# Mutations in an antibody Fv directed at a winged helix-turn-helix protein

The target was a winged helix-turn-helix domain-containing protein from Candidatus Marinimicrobia: MQKEEKMNEIGTIAGKIWETLNTEGEMTVSKLLKLTDEKRDLVLMALGWLAREDKLEAETRKNAIYYSLKK

The starting Fv, numbered sequentially along each chain: VH: QVQLVQSGAEVKKTGSSVKVSCKASGYDLDVDAIHWVRQAPGQALEWMGHFDLEIDEIKYNDKFKGRVTLTVDRSMSTAYMELSSLRSEDTAMYYCKTRPIKFNYWGQGTMVTVSS VL: DIVMTQSPDSLAVSLGERATINCKSSQSLLSSRNRRNAVTWYQQKPGQPPKLLIYWASNRYSGVPDRFSGSGSGTDFTLTISSLQAEDVAVYYCQNAVDSTLTFGQGTKVEIK

The predicted pose of the binder on its target:
């Protein structure tokens, strides 16, 4: 039975987003998409993953939402 | 992956203008900003300004007092820096650069030589 | 209007010895949003654009040898080359990254004694 770790794909991308935020600081979804080269749906689910783990802050400024890591 | 290719060297007379191009590949100009930095021979790096296309905001170093104009041609993925009323002290290497740390890229530089 | 002041302006160090470059800012470089010091260090060799060495005061950029390290906080920052190599002869710049303006120090030239 090929029950590969499809759920781990979102976790892997969440790790990638965490590393990108840690390196760059705060980012919009648009910048995260460009820097990670991942599909929008997966990036949004991975942001949800990090948010559930209480690892994100979000702030709306001007015309965008900025995500950053909680310290 | 990301490359910034700048236009060739320029020799200009005082009082004229120069326009330096910076073509981006593998980098979406609309997501982030392009900075312009110059360096006179033997001198420090000097920030000239940036164009942030995501928020449509341009910021200049006040030192240049309106002599710098930054523009972007989105269809060509090319940023431009125009410096007017050239003086001999504007002789310098002119660089464009991206903002992200992950993609910390500088153009190869454009030497602009200003003589009377 | 953040001013970045480096010291010394030039430094001669024997091969294998320690080189220390200081950078002082006129204002704190602590980013409130990222809670880290927004200081970047560059290496520049003749005829080349600057290369990133250190970001967020102490993080080595990819491919930068372990002999390079950054430290400091607030307004006082240091770049250290623990064992100077011939290929480390260059000019080194600190840069403010706390705001959208790029303010550079005047540079420190490192030579072999």
């Amino acid at each position: 039975m090929q029950k590969e770790e499809k759920m781990n794909e979102i976790g892997t991308i969440a790790g990638k987003i965490w590393e990108t935020l840690n390196t760059e600081g705060e980012m919009t979804v648009s910048k995260l998409l460009k820097l990670t080269d991942e599909k929008r749906d997966l990036v949004l689910m991975a942001l949800g993953w990090l948010a559930r783990e209480d690892k994100l802050e979000a702030e709306t400024r001007k015309n965008a939402i900025y995500y950053s890591l909680k310290k | 992956q990301v490359q910034l290719v700048q236009s060739g060297a320029e020799v200009k007379k005082t009082g004229s203008s120069v326009k330096v191009s910076c073509k981006a590949s593998g980098y979406d100009l609309d997501v982030d900003a392009i900075h312009w930095v110059r360096q006179a021979p033997g001198q420090a790096l000097e920030w000239m300004g940036h164009f942030d296309l995501e928020i449509d905001e341009i910021k200049y170093n006040d030192k240049f007092k309106g002599r710098v104009t930054l523009t972007v041609d989105r269809s060509m993925s090319t940023a431009y820096m125009e410096l007017s009323s050239l003086r001999s002290e504007d002789t310098a290497m002119y660089y464009c650069k991206t903002r992200p740390i992950k993609f910390n890229y500088w153009g190869q530089g454009t030497m602009v030589t200003v003589s009377s | 209007d953040i001013v970045m002041t480096q010291s010394p302006d030039s430094l001669a160090v024997s091969l294998g010895e320690r080189a220390t470059i200081n950078c002082k800012s006129s204002q704190s470089l602590l980013s409130s949003r990222n809670r880290r010091n927004a200081v970047t260090w560059y290496q520049q060799k003749p005829g080349q654009p600057p290369k990133l060495l250190i970001y967020w005061a102490s993080n080595r950029y990819s491919g930068v040898p372990d002999r390079f390290s950054g430290s400091g906080s607030g307004t006082d920052f240091t770049l250290t080359i623990s064992s100077l190599q011939a290929e480390d002869v260059a000019v080194y710049y600190c840069q403010n990254a706390v705001d959208s303006t790029l303010t550079f120090g005047q540079g420190t030239k490192v030579e072999i004694k």

None of these binders was made or assayed, so every structure and effect on binding is a prediction.

Step 1. The mutations were D to E at position 32 and E to W at 54 in VH, with R to K at 33 and R to E at 35 in VL. The variant was predicted to bind worse than the starting design, which remained the reference. Both VH acids had formed salt bridges with target K31, and VL R33 with target E59. The variant could not be placed reliably, so loss of these pairs is only a possible cause.

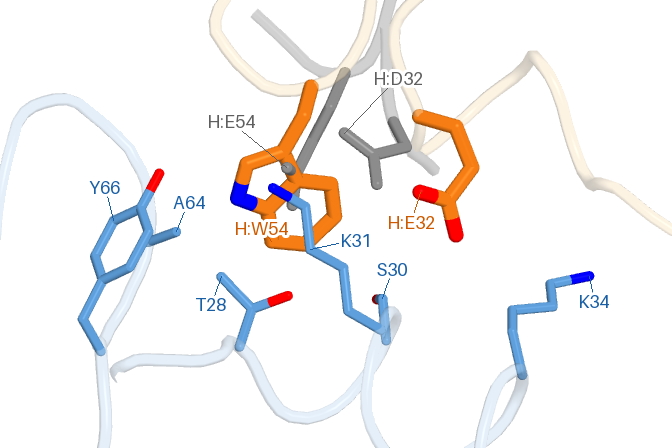
VH E to W at 54 and D to E at 32, overlaid on the reference pose, with old side chains gray, new ones orange, and target residues including T28, K31 and K34 blue. Here and below, any dashes link polar atoms that lie close in one sampled model; the text follows the consensus of the predictions, so the two can differ.

Step 2. Changing VH V to T at position 31 and E to G at 54, with VL W to F at 56, was expected to hurt. VH V31 had rested against target K31 and K34, and VL W56 had hydrogen-bonded to the target T23 backbone. No dependable complex emerged, although glycine could not have kept the salt bridge of VH E54.

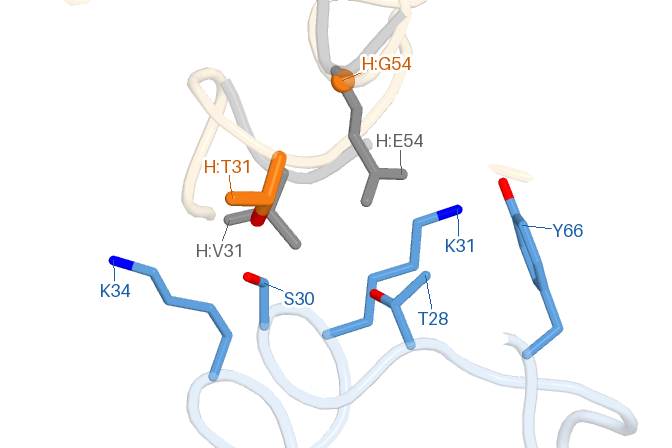
VH E to G at 54 and V to T at 31, overlaid on the reference pose near target T28, K31 and K34.

Step 3. VH A to T at position 33 and VL N to Q at 34 improved predicted binding and were carried forward. VL residue 34 traded a hydrogen bond to the target E26 backbone for packing against target G25. VH T33 made no lasting contact, but nearby VH Y27 and the VH D28 backbone engaged target K34, while VH D32 lost its salt bridge. Either mutation could have been responsible.

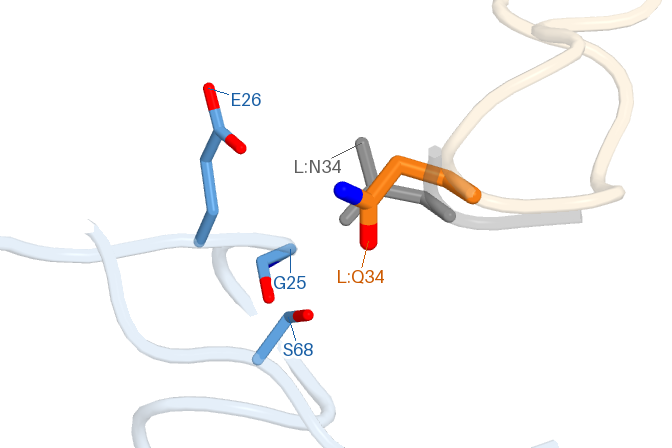
VL N to Q at 34, beside target G25 and E26.

Step 4. With VH D to T at position 28 and E to D at 54, plus VL R to G at 35, the Fv was predicted to bind better and became the reference. The shorter VH D54 still hydrogen-bonded to target T28, while VH D52 took over the salt bridge to target K31. VH R99 no longer lay close to that lysine, which may have eased repulsion.

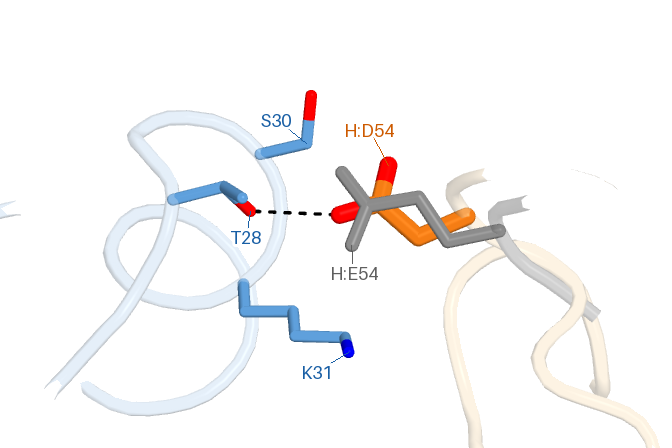
VH E to D at 54, beside target T28 and K31.

Step 5. VH P to Y at position 100 and I to S at 101, with VL Q to V at 34 and Y to N at 55, were expected to hurt greatly. VH Y100 reached more of the target than proline had, but the packing of VH I101 and VL Y55 against target T23 largely vanished. Covering that threonine may have mattered more.

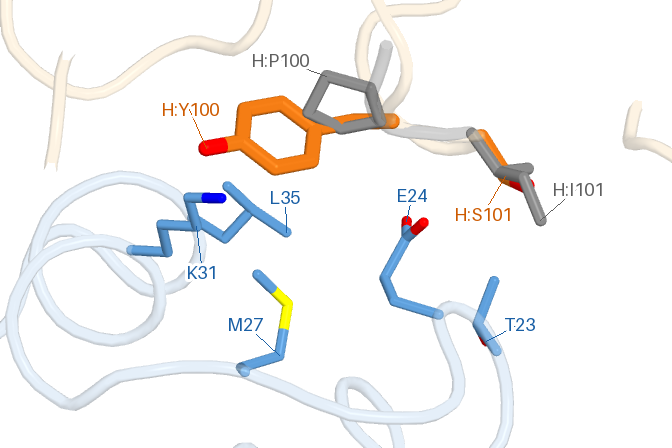
VH P to Y at 100 and I to S at 101, near target T23, E24 and L35.

Step 6. VH P to A at position 100 and F to A at 103, with VL A to N at 97, were expected to help and were retained. VH A100 still met target L35, though the phenylalanine's packing was mostly gone. VH K102 left L35 to lie against target T20 and pair with target E19, perhaps because smaller neighbours let the loop resettle. VL N97 had no stable target partner.

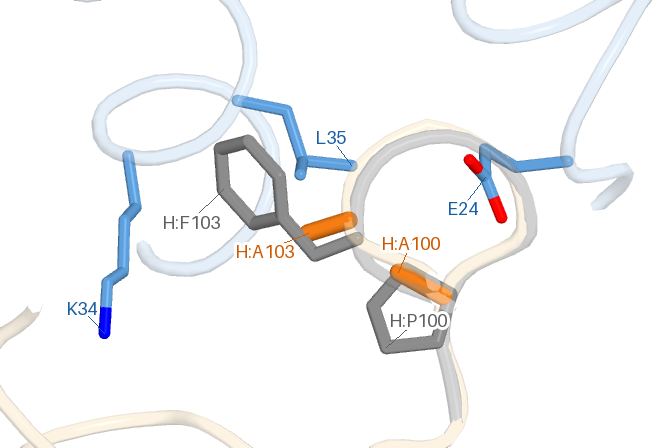
VH P to A at 100 and F to A at 103, near target K34 and L35.

Step 7. VH K to S at position 102 and VL Y to I at 55 made predicted binding far worse. Serine hydrogen-bonded to target E24 but lacked the lysine's salt bridge and its packing along target T20, T23 and E24. VL I55 only grazed T23, again suggesting a cost to uncovering this helix.

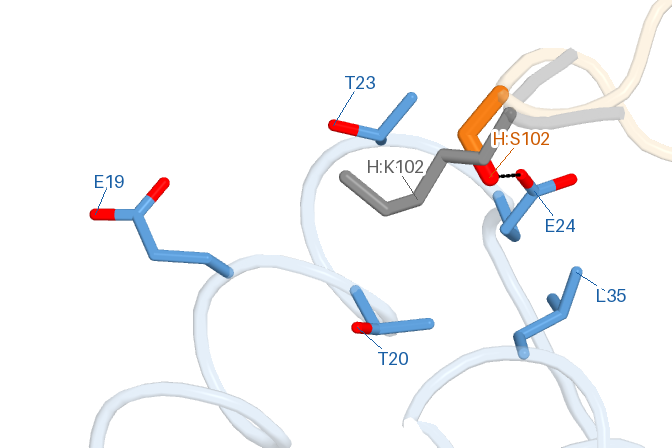
VH K to S at 102, beside target E19, T20 and E24.

Step 8. In VH, D to G at position 30, D to S at 52 and E to K at 57 were expected to hurt severely. The three acids had paired with target K34, K31 and K62, respectively. All those salt bridges disappeared, pointing to lost charge complementarity without singling out one site.

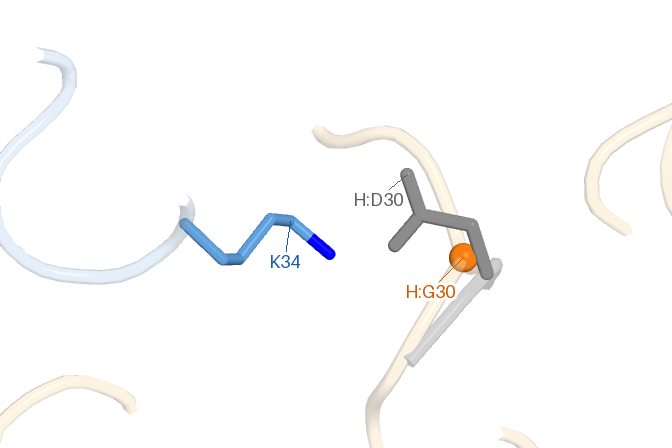
VH D to G at 30, beside target K34.

Step 9. A variant with VH Y to L at position 27 and D to T at 32, plus VL Q to N at 34 and Y to L at 55, was predicted to bind much worse. The former VH residues had held target K34, and the VL pair had touched target G25 and T23. The new arrangement was too uncertain to show which contacts survived.

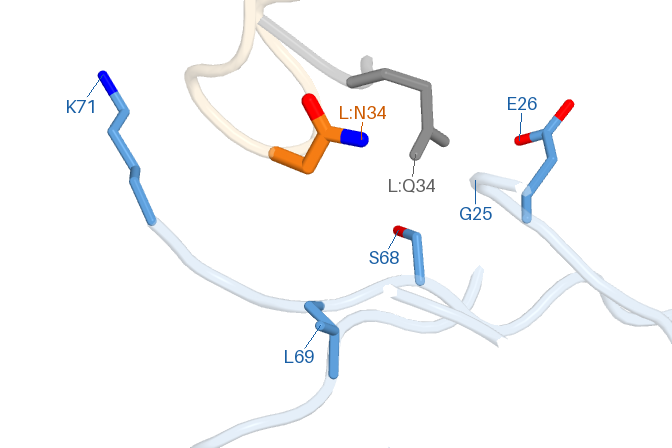
VL Q to N at 34, near target G25 and E26.

Step 10. VH I to L at position 101 and K to T at 102, with VL Q to Y at 34 and W to L at 56, sharply weakened predicted binding. All four original residues had gathered around the end of the target helix bearing T23 and E24. Their fit was plausibly disturbed, but no trustworthy placement was obtained.

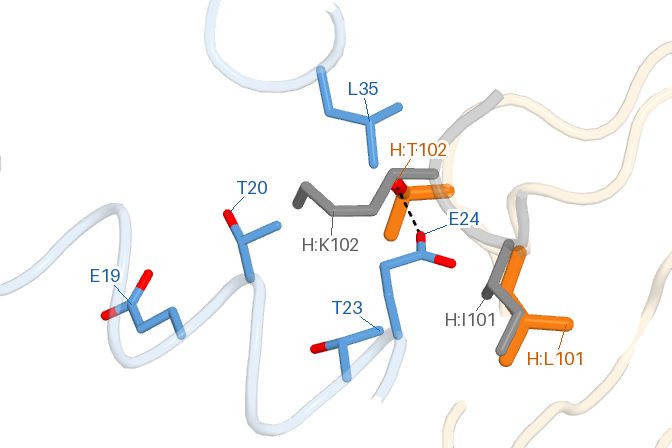
VH K to T at 102 and I to L at 101, near target T20, T23 and E24.

Step 11. VH L to S at position 29 and I to L at both 55 and 101, with VL S to D at 32, were expected to hurt considerably. VH L101 preserved the isoleucine's contacts, but VH Y27, T28 and D30 lost contacts with target K34, and VH R99 approached target K31 again. VH L29 may have supported the shape of its loop.

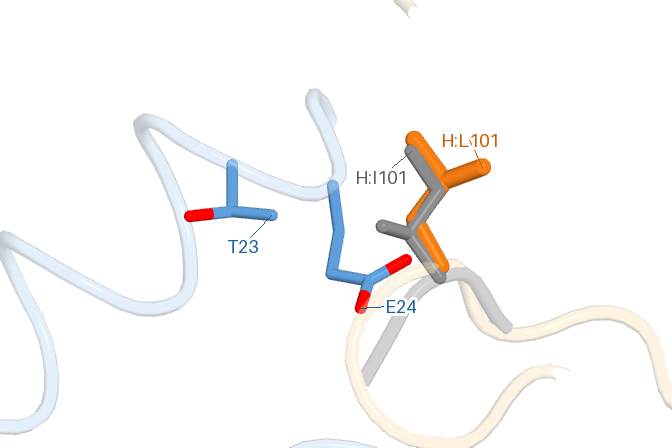
VH I to L at 101, beside target T23 and E24.

Step 12. After VH Y to H at position 27, T to S at 28 and D to T at 30, with VL Q to R at 34, the Fv was predicted to bind far worse. VL R34 still lay against target G25. The three VH positions and neighbouring VH V31, however, largely released target K34, which seemed the likelier cause.

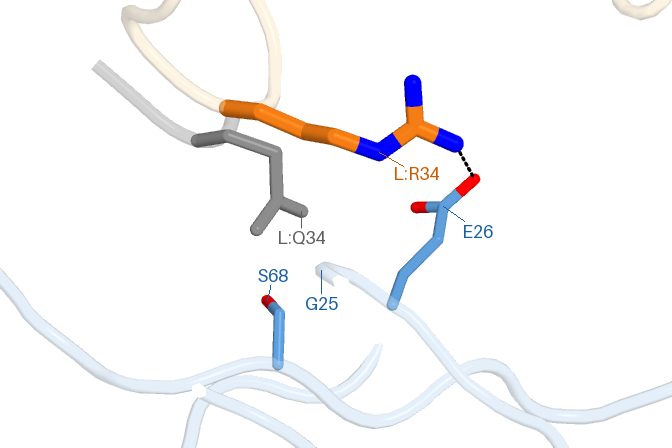
VL Q to R at 34, beside target G25 and E26.

Step 13. The VH mutations D to N at position 30, D to E at 52 and D to L at 54 were expected to hurt markedly. VH E52 kept the salt bridge to target K31. VH N30 replaced the charge pair at target K34 with a hydrogen bond, and VH L54 touched target T28 without bonding to it. Neutral side chains apparently substituted poorly for these aspartates.

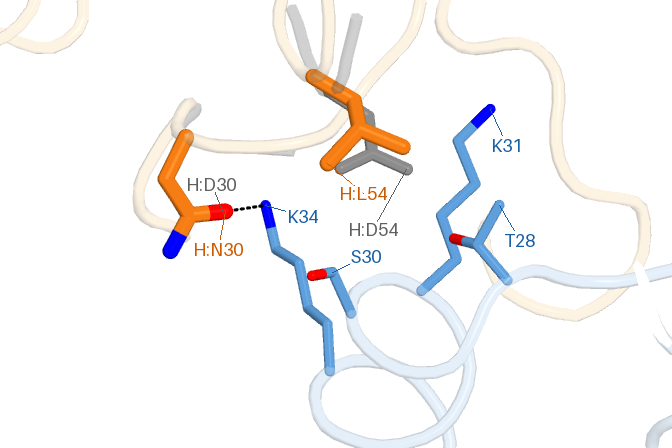
VH D to L at 54 and D to N at 30, near target T28, K31 and K34.

Step 14. VH R to G at position 99, K to L at 102 and N to L at 104, with VL L to Y at 102, gave better predicted binding and a new reference. VH L102 covered target T20, T23 and E24 as lysine had, suggesting that the salt bridge to target E19 was dispensable. The other sites had no persistent target contact before or after, so the contacts left the gain unexplained.

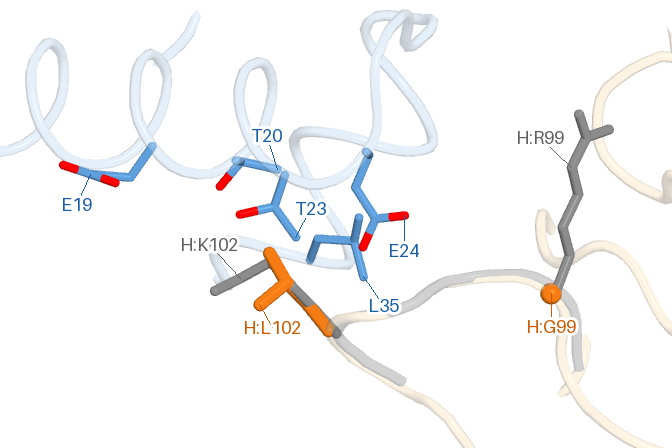
VH K to L at 102 and R to G at 99, with target E19, T20, T23 and E24.

Step 15. VH T to H at position 28 and I to S at 101, with VL G to N at 35, were expected to hurt substantially. Both VH sites kept their backbone hydrogen bonds, and VL N35 met target K71 more fully than glycine had. As in step 5, serine gave up packing against target T23, a probable contributor.

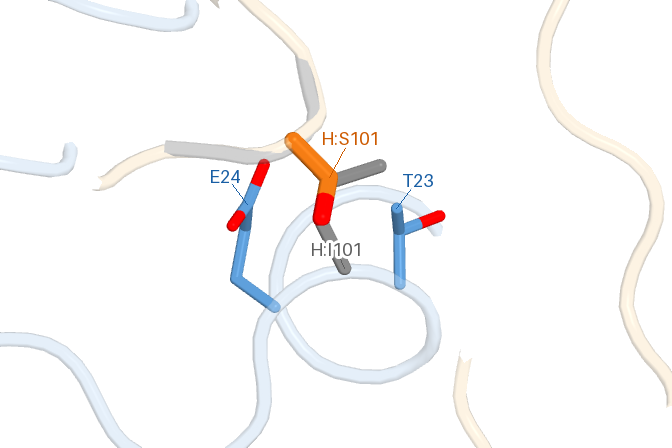
VH I to S at 101, beside target T23 and E24.

Step 16. Combining VH I to V at position 101, L to T at 102 and A to G at 103 with VL R to N at 36 left predicted binding much worse. The smaller residues may have failed to cover target T20 and T23 or reach the target N22 backbone, but the variant's position was unresolved.

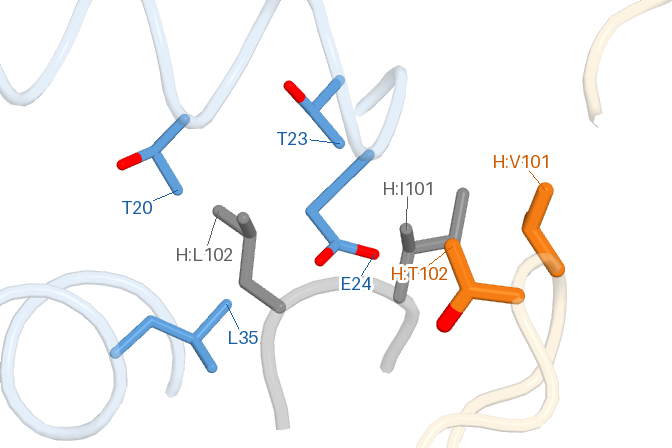
VH L to T at 102 and I to V at 101, overlaid on the reference pose near target T20, T23 and E24.

Step 17. VH D to E at position 32 and A to P at 103, with VL G to Q at 35 and R to K at 36, were expected to hurt greatly. The mutated sites kept their partners. Elsewhere, VH E57 lost its salt bridge to target K62, VH A100 left target L35, and VH L102 exchanged target T20 for L35, so the damage may have been indirect.

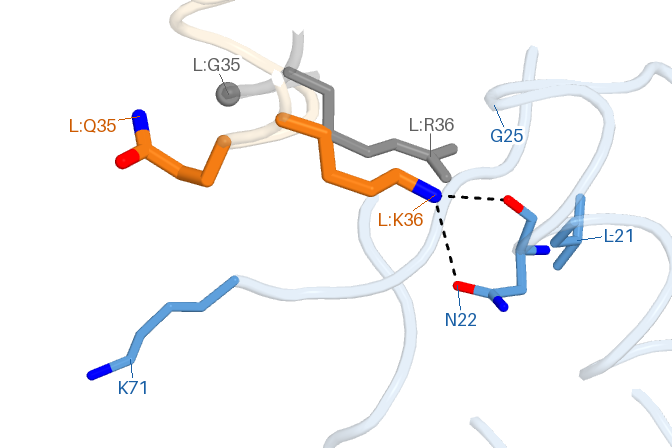
VL R to K at 36 and G to Q at 35, near target N22 and K71.

Step 18. VH A to P at position 100 and L to M at 102, with VL T to P at 101, left predicted binding about the same, and the reference stood. VH P100 and M102 reproduced their predecessors' contacts, and VL P101 did not engage the target. VH T33 lost a hydrogen bond to target K31 at no evident net cost.

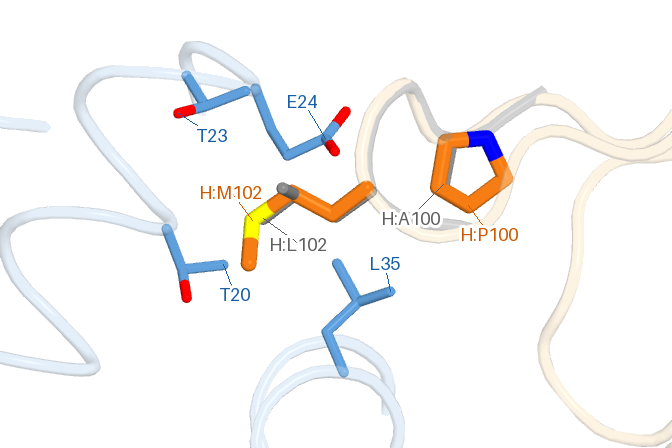
VH L to M at 102 and A to P at 100, near target T20, T23 and L35.

The best design came from step 14, also carried the mutations of steps 3, 4 and 6, and was predicted to bind far better than the start, in a confidently modelled complex: VH: QVQLVQSGAEVKKTGSSVKVSCKASGYTLDVDTIHWVRQAPGQALEWMGHFDLDIDEIKYNDKFKGRVTLTVDRSMSTAYMELSSLRSEDTAMYYCKTGAILALYWGQGTMVTVSS VL: DIVMTQSPDSLAVSLGERATINCKSSQSLLSSRQGRNAVTWYQQKPGQPPKLLIYWASNRYSGVPDRFSGSGSGTDFTLTISSLQAEDVAVYYCQNNVDSTYTFGQGTKVEIK

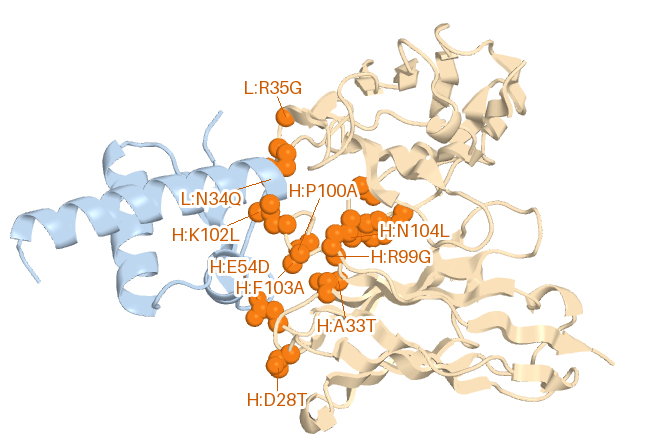
The final complex, with the target pale blue, the binder pale orange and side chains differing from the start as orange spheres.

The predictions favored acidic side chains facing the target's lysines: VH D30 and D32 at K34, VH D52 at K31, and VH E57 at K62. VH D54 added a hydrogen bond to target T28, while VH Y27, V31 and the backbone of VH T28 helped enclose target K34.

Around target T20, T23 and E24, they favored substantial nonpolar surface: isoleucine at VH 101, leucine or methionine at VH 102, and tyrosine at VL 55. Backbone hydrogen bonds from VH 101 and 102 to target E24 anchored this patch. VL R36 and W56 bonded to the target backbone at N22 and T23, VL Q34 lay against target G25, and a compact alanine or proline at VH 100 sufficed against target L35.

The changes to avoid, by these predictions, were removing the acids, loosening the VH loop around target K34, and placing small polar residues at VH 101 or 102. Because every step combined mutations, these preferences are inferences from patterns across variants.